# Substitutions at the interface between a nanobody and Tim10

The target was the metazoan mitochondrial import inner membrane translocase subunit Tim10.

Target sequence: MDPLRAQQLAAELEVEMMADMYNRMTSACHRKCVPPHYKEAELSKGESVCLDRCVSKYLDIHERMGKKLTELSMQDEELMKRAQQSSGPV

Starting nanobody, numbered sequentially rather than by an antibody scheme: EVKLVESGGGLVQPGGSLRLSCAASGGPSFGYTMGWYRQTPGKQRDLVADITSGGSTDYGDSVKGRFTISRDNTKNTVYLQMNSLKPEDTAVYYCARIPYFPVGPVVVTFEYWGQGTQVTVSS

Folding the sequences together gives this model.
Amino acid sequence: MDPLRAQQLAAELEVEMMADMYNRMTSACHRKCVPPHYKEAELSKGESVCLDRCVSKYLDIHERMGKKLTELSMQDEELMKRAQQSSGPV
Amino acid sequence: EVKLVESGGGLVQPGGSLRLSCAASGGPSFGYTMGWYRQTPGKQRDLVADITSGGSTDYGDSVKGRFTISRDNTKNTVYLQMNSLKPEDTAVYYCARIPYFPVGPVVVTFEYWGQGTQVTVSS
Repeated sequence: MDPLRAQQLAAELEVEMMADMYNRMTSACHRKCVPPHYKEAELSKGESVCLDRCVSKYLDIHERMGKKLTELSMQDEELMKRAQQSSGPV
Repeated sequence: EVKLVESGGGLVQPGGSLRLSCAASGGPSFGYTMGWYRQTPGKQRDLVADITSGGSTDYGDSVKGRFTISRDNTKNTVYLQMNSLKPEDTAVYYCARIPYFPVGPVVVTFEYWGQGTQVTVSS
């Protein structure tokens, strides 16, 4: 595969994954903060505060969990490399 | 295309201060953790500090209390204030934008790195 084409495909995948995260976050915060039956066209002050806090927490959890899961995966990979290096380095 | 440009490095005496800046362009900062990593020759890049899009910060143990990370989402810029610098802080400092996307049992990442800026702490 052409390195430039591979980079373009990775960028497209990133956009799709960010859109998926955005849609999941929007759905979760909408369910939490906005009643299923709208009485007004505009959000109330309380709904807006709830949404701001929900979005901020969602993003913090998402980003920190991803970092933590990556760290745990790297710990497992490092243990595997040490076992391999006892038979010879690369 | 995402582009990260570091600035603010240089030579400083022990006990001195520097402020690093990293400007990001070509993509949104929404949903992305940004951070600073450093590397000395022959070693892996170590986390110095990172900051979530919501403002939550994390620091490497050796820099806690001396370094402060902040971000300005309106300028897509992250800053590292480095105080009480020590010779062991000498390294190339890299800015990074690292999103994490869990997909079932795996985490997919799209890491973007700057070119690095040299910080040298010596008398």

All structures and binding outcomes described here were computed, and none was measured experimentally.

## The CDR2 and CDR3 loops

Thr52Tyr/Val107Trp was probably a neutral change for the starting nanobody, according to the prediction. In CDR2, Tyr52 still lay against target Glu63 and Arg64 but lacked the threonine's hydrogen bond to Asp60. In CDR3, Trp107 extended the valine's contact with target Leu69 to His62 and Gly66. Nearby polar contacts were rearranged, with the salt bridge to target Arg64 passing from binder Asp50 to Asp58. Gains and losses may have cancelled, and the starting design remained the parent sequence.

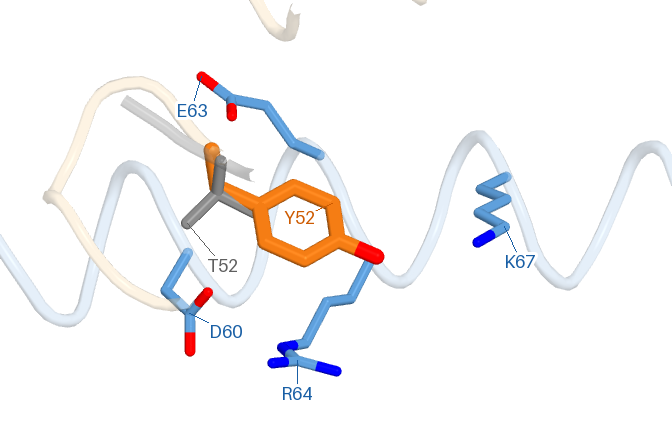
Thr52Tyr beside target Asp60, Glu63, Arg64 and Lys67, with the old side chain in gray, the new one in orange and target residues in blue. The close-ups each come from a single predicted structure, whose polar contacts are dashed; a bond that most other predictions lack is treated as absent in the text.

Tyr100Val/Val107Ile, compared with the parent sequence, was predicted to reduce affinity. Binder Tyr100 had covered target Gly66, Lys67 and Thr70, while Val107 had touched target Leu69. The mutant could not be placed reliably. Glycine leaves an open patch on a helix, which a ring may cover better than a short valine.

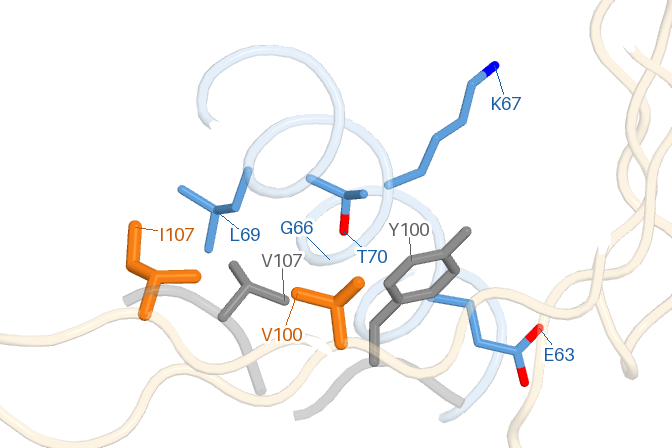
Tyr100Val/Val107Ile near target Gly66, Lys67, Leu69 and Thr70.

In the calculations, Tyr100Gln/Phe101Val appeared to compromise binding. It removed two adjacent CDR3 rings, one lying over target Gly66 and the other against target Met17 and Met18. No dependable complex emerged. Methionine packs well against aromatic rings, so lost nonpolar contact was a plausible cause.

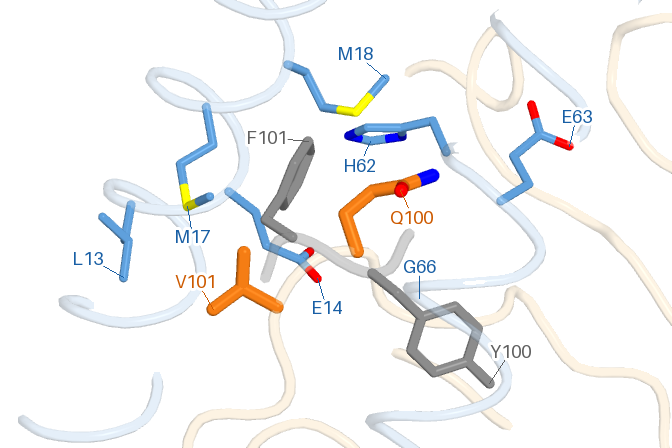
Tyr100Gln/Phe101Val near target Met17, Met18, Glu63 and Gly66.

Gly54Pro/Phe110Leu was modelled as probably a better binder and became the parent sequence. Binder Gly54 had only grazed target Asp60, whereas proline rested against target Ser56, Leu59 and Asp60. Leu110 kept the phenylalanine's contacts with target Ala10 and Glu14. Proline's added surface and stiffer backbone offered the likelier explanation, although neither substitution was tested alone.

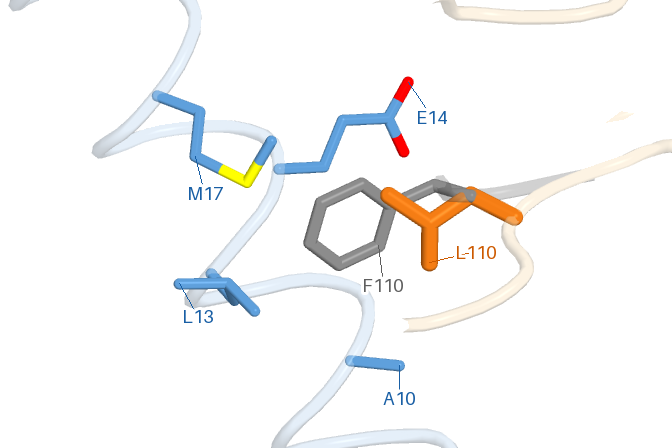
Phe110Leu beside target Ala10, Leu13, Glu14 and Met17.

## Loop contacts along the two target helices

Relative to the new parent sequence, Tyr32Phe/Asp58Thr was predicted to lower affinity. In CDR1, Tyr32 had hydrogen-bonded to target Glu14 and touched Met18, while binder Asp58 had formed a salt bridge with target Lys67. The mutant lacked both the hydroxyl and the charge, and its position was uncertain, suggesting that at least one of these polar contacts mattered.

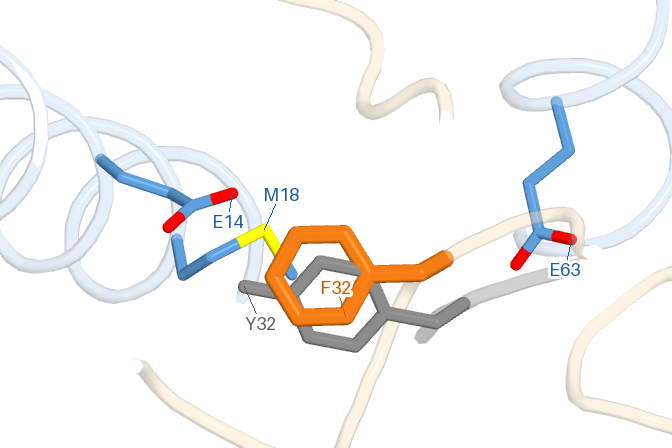
Tyr32Phe with target Glu14, Met18 and Glu63.

As modelled, Pro102Ile/Leu110Phe appeared to boost binding, and both substitutions were carried forward. Pro102 had made no consistent contact, but isoleucine reached target Met65, Gly66 and Leu69. The restored Phe110 met target Leu13 and Met17 as well as Ala10 and Glu14. Binder Pro28 and Val107 also gained contacts. Broader nonpolar coverage of both helices may have accounted for the improvement.

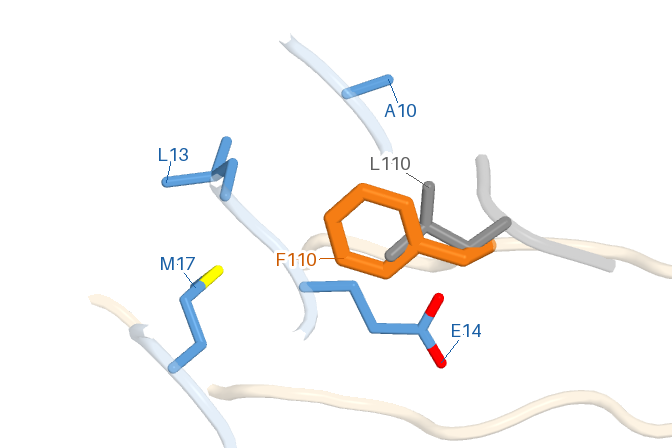
Leu110Phe beside target Ala10, Leu13, Glu14 and Met17.

Thr52Ser/Pro54Gly was probably a worse binder, as computed. Serine preserved the threonine's hydrogen bond to target Asp60 and its contact with Glu63. Glycine gave up the proline's packing around target Ser56 and Leu59, and binder Pro28 lost contact with target Met18. This was consistent with a benefit from Pro54, though a cost from serine could not be excluded.

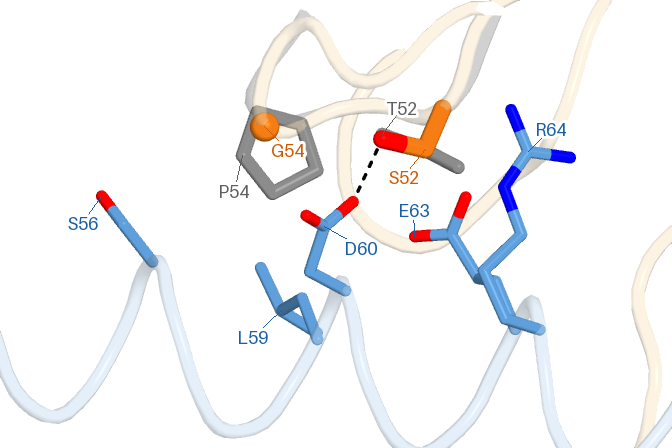
Thr52Ser/Pro54Gly with target Ser56, Leu59, Asp60 and Glu63.

Asp50Tyr/Ser53Ala was predicted to reduce affinity greatly relative to the parent sequence. Binder Asp50 had paired with target Lys67, and Ser53 had made both backbone and side-chain hydrogen bonds to target Glu63. No convincing pose was found, perhaps because these charged target residues lost a counter-charge and a hydroxyl partner together.

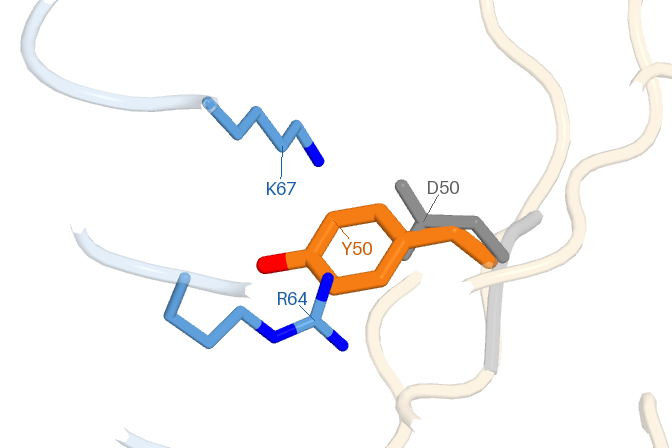
Asp50Tyr, laid onto the parent pose, beside target Arg64 and Lys67.

In the models, Phe30Trp/Arg97Tyr appeared to strengthen binding, and this mutant became the parent sequence. Phe30 had touched only target Tyr22, whereas tryptophan spread across Met18, Met21, Tyr22, Met25 and Leu59. Binder Phe101 also reached target Met21. Tyr97 gave up the arginine's salt bridge to target Glu14 and found no stable partner. The fit of a large indole to a methionine-rich surface seemed the likeliest source of the gain.

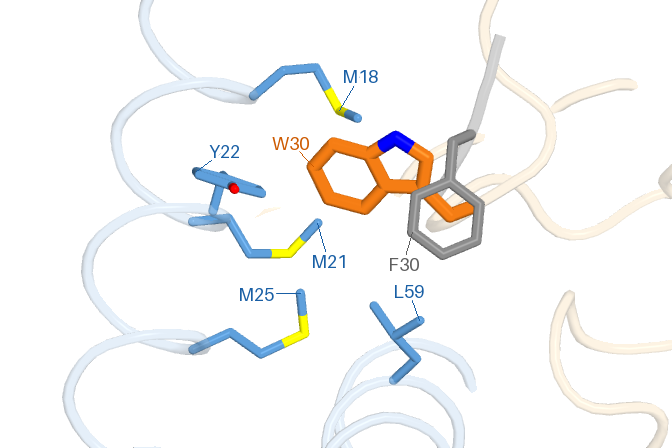
Phe30Trp among target Met18, Met21, Tyr22, Met25 and Leu59.

## Packing around CDR2 and the CDR3 tip

Pro54Leu/Phe101Ile was modelled as probably a much worse binder. Pro54 had sat against target Ser56, Leu59 and Asp60, and Phe101 against target Met17, Met18 and Met21. The mutant had no reliable binding mode. Both replacements were hydrophobic, which suggested that shape or rigidity also mattered at one or both sites.

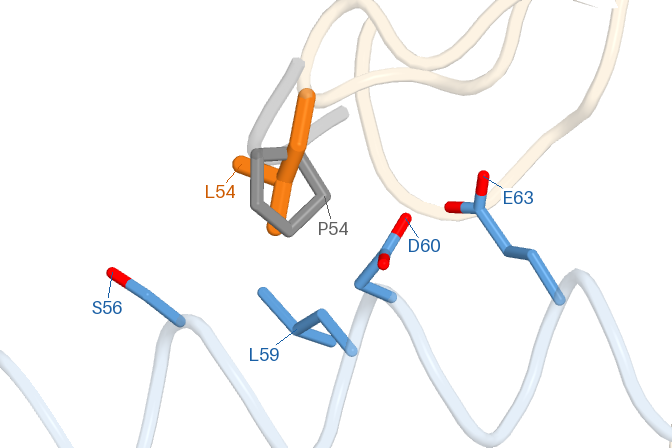
Pro54Leu with target Ser56, Leu59, Asp60 and Glu63.

Tyr32Asp/Ile102Trp, compared with the parent sequence, was predicted to weaken affinity sharply. Aspartate put a negative charge where tyrosine had hydrogen-bonded to target Glu14. Tryptophan added bulk where isoleucine had fitted against target His62, Met65, Gly66 and Leu69. Repulsion and crowding were both plausible, but there was no trustworthy structure to distinguish them.

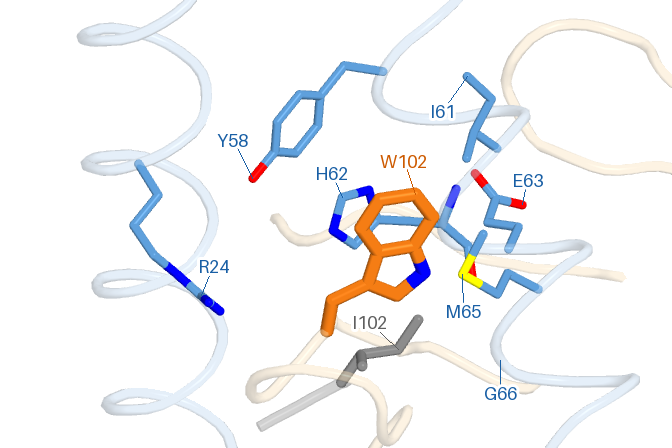
Ile102Trp, laid onto the parent pose, near target Arg24, His62, Met65 and Gly66.

Computationally, Thr52Tyr/Val103Ile appeared to compromise binding severely. Thr52 had hydrogen-bonded to target Asp60, while Val103 had only brushed target Met17. The mutant's placement was unresolved, and the contacts did not explain so large a loss. Tyr52 had earlier been tolerated alongside Trp107, so either Ile103 or the different sequence background may have contributed.

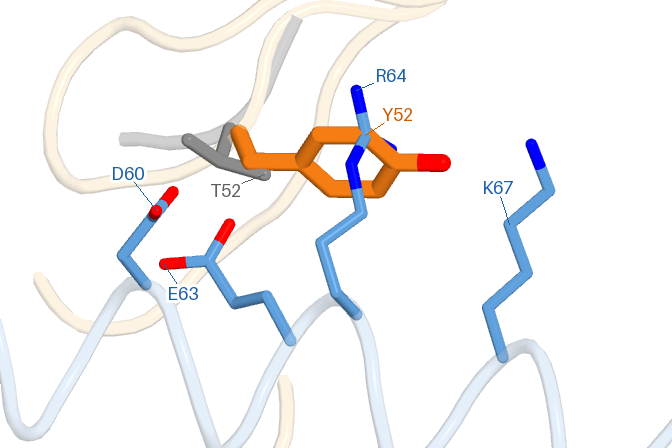
Thr52Tyr, laid onto the parent pose, near target Asp60, Glu63, Arg64 and Lys67.

Thr52Ser/Tyr100Thr was probably a far weaker binder by prediction. Ser52 kept the hydrogen bond to target Asp60 but lost the packing against Glu63 and Arg64. Thr100 touched only target Gly66, where tyrosine had also reached Glu63 and Lys67. The nanobody shifted, and its Tyr32 lost the hydrogen bond to target Glu14. As with valine and glutamine, a smaller residue at position 100 may have left the loop poorly supported.

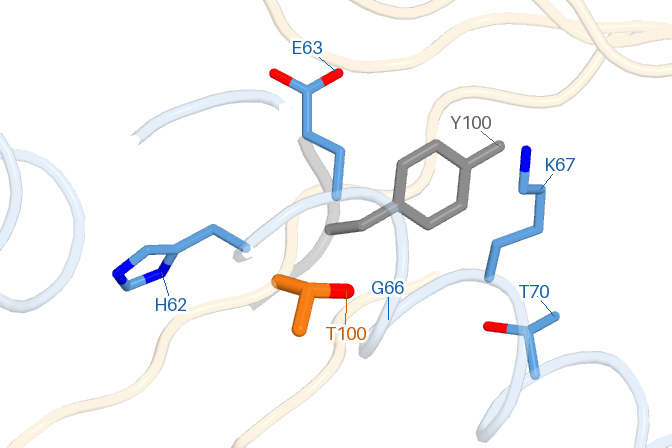
Tyr100Thr beside target Glu63, Gly66 and Lys67.

## Charged target residues and their neighbours

Against the parent sequence, Ser56Trp/Asp58Glu was predicted to cause a large drop in affinity. Binder Ser56 had made a hydrogen bond to target Asp60 and a backbone hydrogen bond with Arg64, while Asp58 had paired with target Lys67. No clear pose was obtained. Because glutamate conserved the charge, the lost hydroxyl or the greater size of either side chain seemed more likely to be responsible.

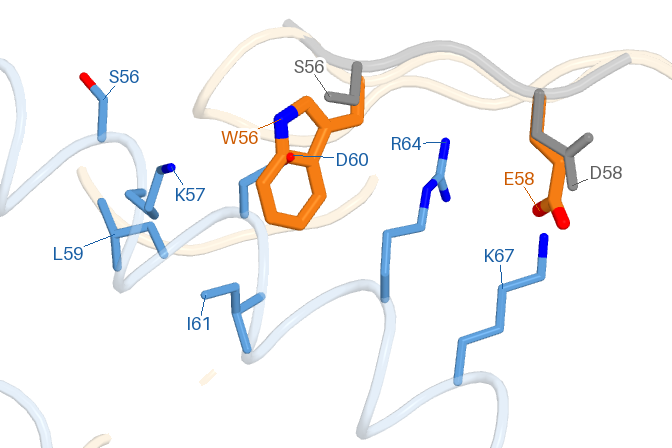
Ser56Trp/Asp58Glu, laid onto the parent pose, near target Asp60, Arg64 and Lys67.

In the calculations, Asp50Lys/Tyr112Phe appeared to impair binding greatly. Asp50 had formed salt bridges with target Arg64 and Lys67, both of which lysine would be expected to repel. Phe112 lacked the hydroxyl through which tyrosine had bonded to target Glu14. Either change could have explained why the mutant found no well-defined position.

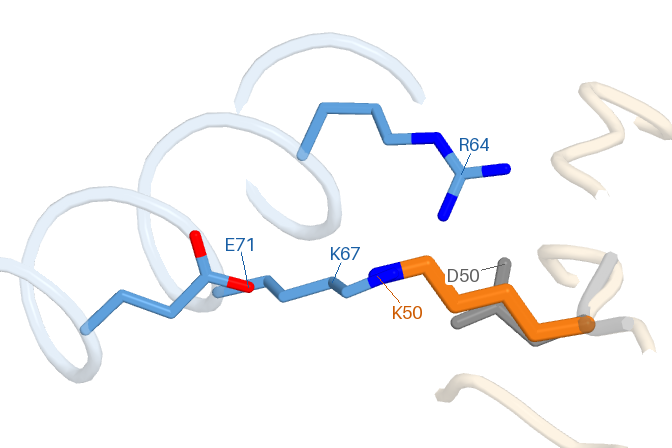
Asp50Lys, laid onto the parent pose, near target Arg64, Lys67 and Glu71.

Tyr32Leu/Ser53Arg was computed to be, in all likelihood, a much poorer binder. Leu32 retained contact with target Met18 and reached Glu63, but could not hydrogen-bond to Glu14. Arg53 lost the serine's hydrogen bonds to target Glu63 and merely skimmed Leu59, forming no salt bridge despite its complementary charge. Binder Trp30 also lost contact with target Met18 and Met21, suggesting that the disturbance spread to the nonpolar patch.

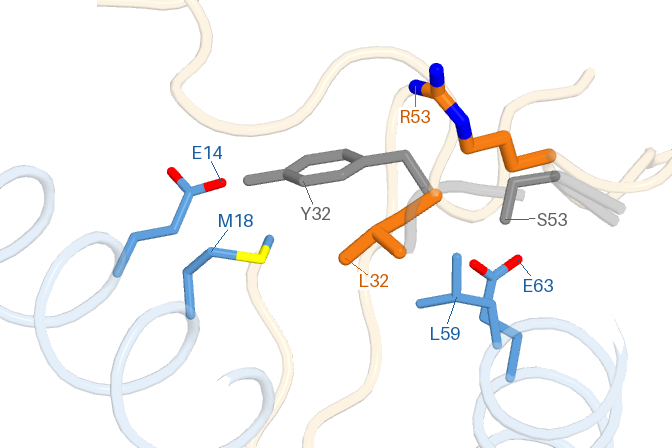
Tyr32Leu/Ser53Arg with target Glu14, Met18, Leu59 and Glu63.

Ser53Lys/Phe101His was predicted to bring affinity far below that of the parent sequence. A long, flexible lysine replaced the serine bonded to target Glu63, and a more polar ring replaced the phenylalanine against target Met17, Met18 and Met21. The complex could not be modelled with confidence, so a poor fit at either site remained an inference.

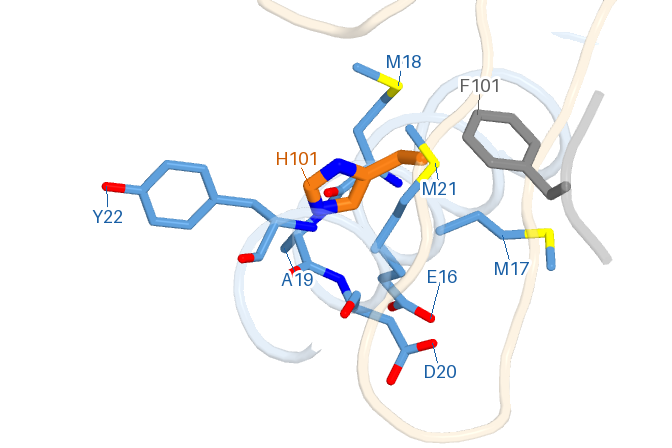
Phe101His, laid onto the parent pose, near target Met17, Met18 and Met21.

As modelled, Ser53His/Ile102Glu appeared to undermine binding severely. Histidine may have been too bulky to reproduce the serine's bonds to target Glu63. Glutamate brought a charge to the largely nonpolar site around target Met65 and Leu69 that isoleucine had occupied. No reliable structure was available to check either explanation.

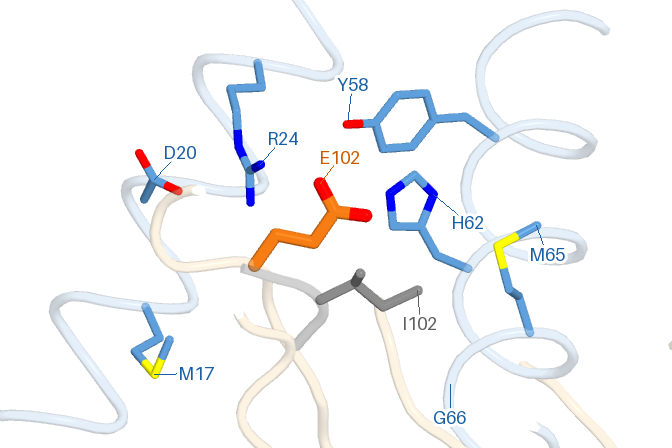
Ile102Glu, laid onto the parent pose, near target His62, Met65 and Gly66.

Ser53Asn/Pro54Thr was probably a far worse binder, according to the prediction. It replaced both the serine bonded to target Glu63 and the proline resting on target Ser56, Leu59 and Asp60, and left the binding mode uncertain. Both new residues can form hydrogen bonds, so this stretch of CDR2 may have depended on a particular geometry more than on polarity.

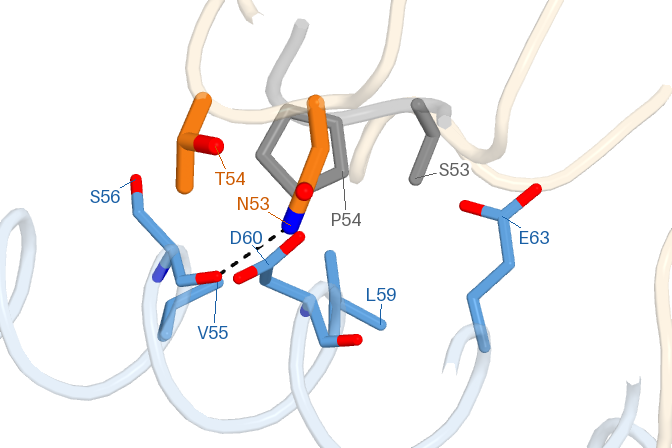
Ser53Asn/Pro54Thr with target Ser56, Leu59, Asp60 and Glu63.

## The interface as a whole

The best design carried Phe30Trp/Gly54Pro/Arg97Tyr/Pro102Ile, with position 110 returned to its original phenylalanine. It was predicted to bind far better than the starting nanobody, and its interface was modelled with moderate confidence.

Final sequence: EVKLVESGGGLVQPGGSLRLSCAASGGPSWGYTMGWYRQTPGKQRDLVADITSPGSTDYGDSVKGRFTISRDNTKNTVYLQMNSLKPEDTAVYYCAYIPYFIVGPVVVTFEYWGQGTQVTVSS

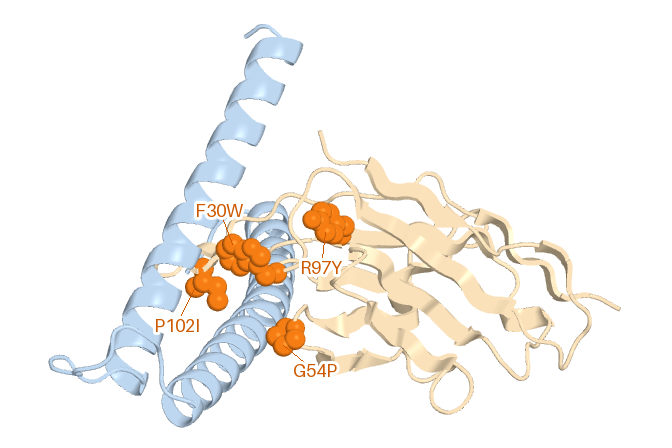
The final complex, with Tim10 in pale blue, the nanobody in pale orange and the side chains that differ from the start as orange spheres.

The predictions favored broad nonpolar coverage of both Tim10 helices. Binder Trp30 and Phe101 supplied aromatic rings to the methionine-rich patch, and Phe110 covered target Ala10, Leu13 and Glu14. Binder Tyr100 and the branched, aliphatic Ile102 met the surface around target Gly66, while the compact Pro54 sat by target Leu59. Because substitutions were always made in pairs, these assignments to single positions remained inferences.

The favored designs also matched the target's charged residues. They placed tyrosine hydroxyls at binder positions 32 and 112 for target Glu14, small hydroxyl residues at 33, 52, 53 and 56 for target Asp60 and Glu63, and aspartates at 50 and 58 for target Arg64 and Lys67. The salt bridge from binder Arg97 appeared dispensable alongside Trp30. The predictions argued against enlarging the binder's Ser53 or Ser56, replacing its Pro54 or either aspartate, giving up Tyr32, Tyr100 or Phe101, and putting a charged or very bulky side chain at position 102.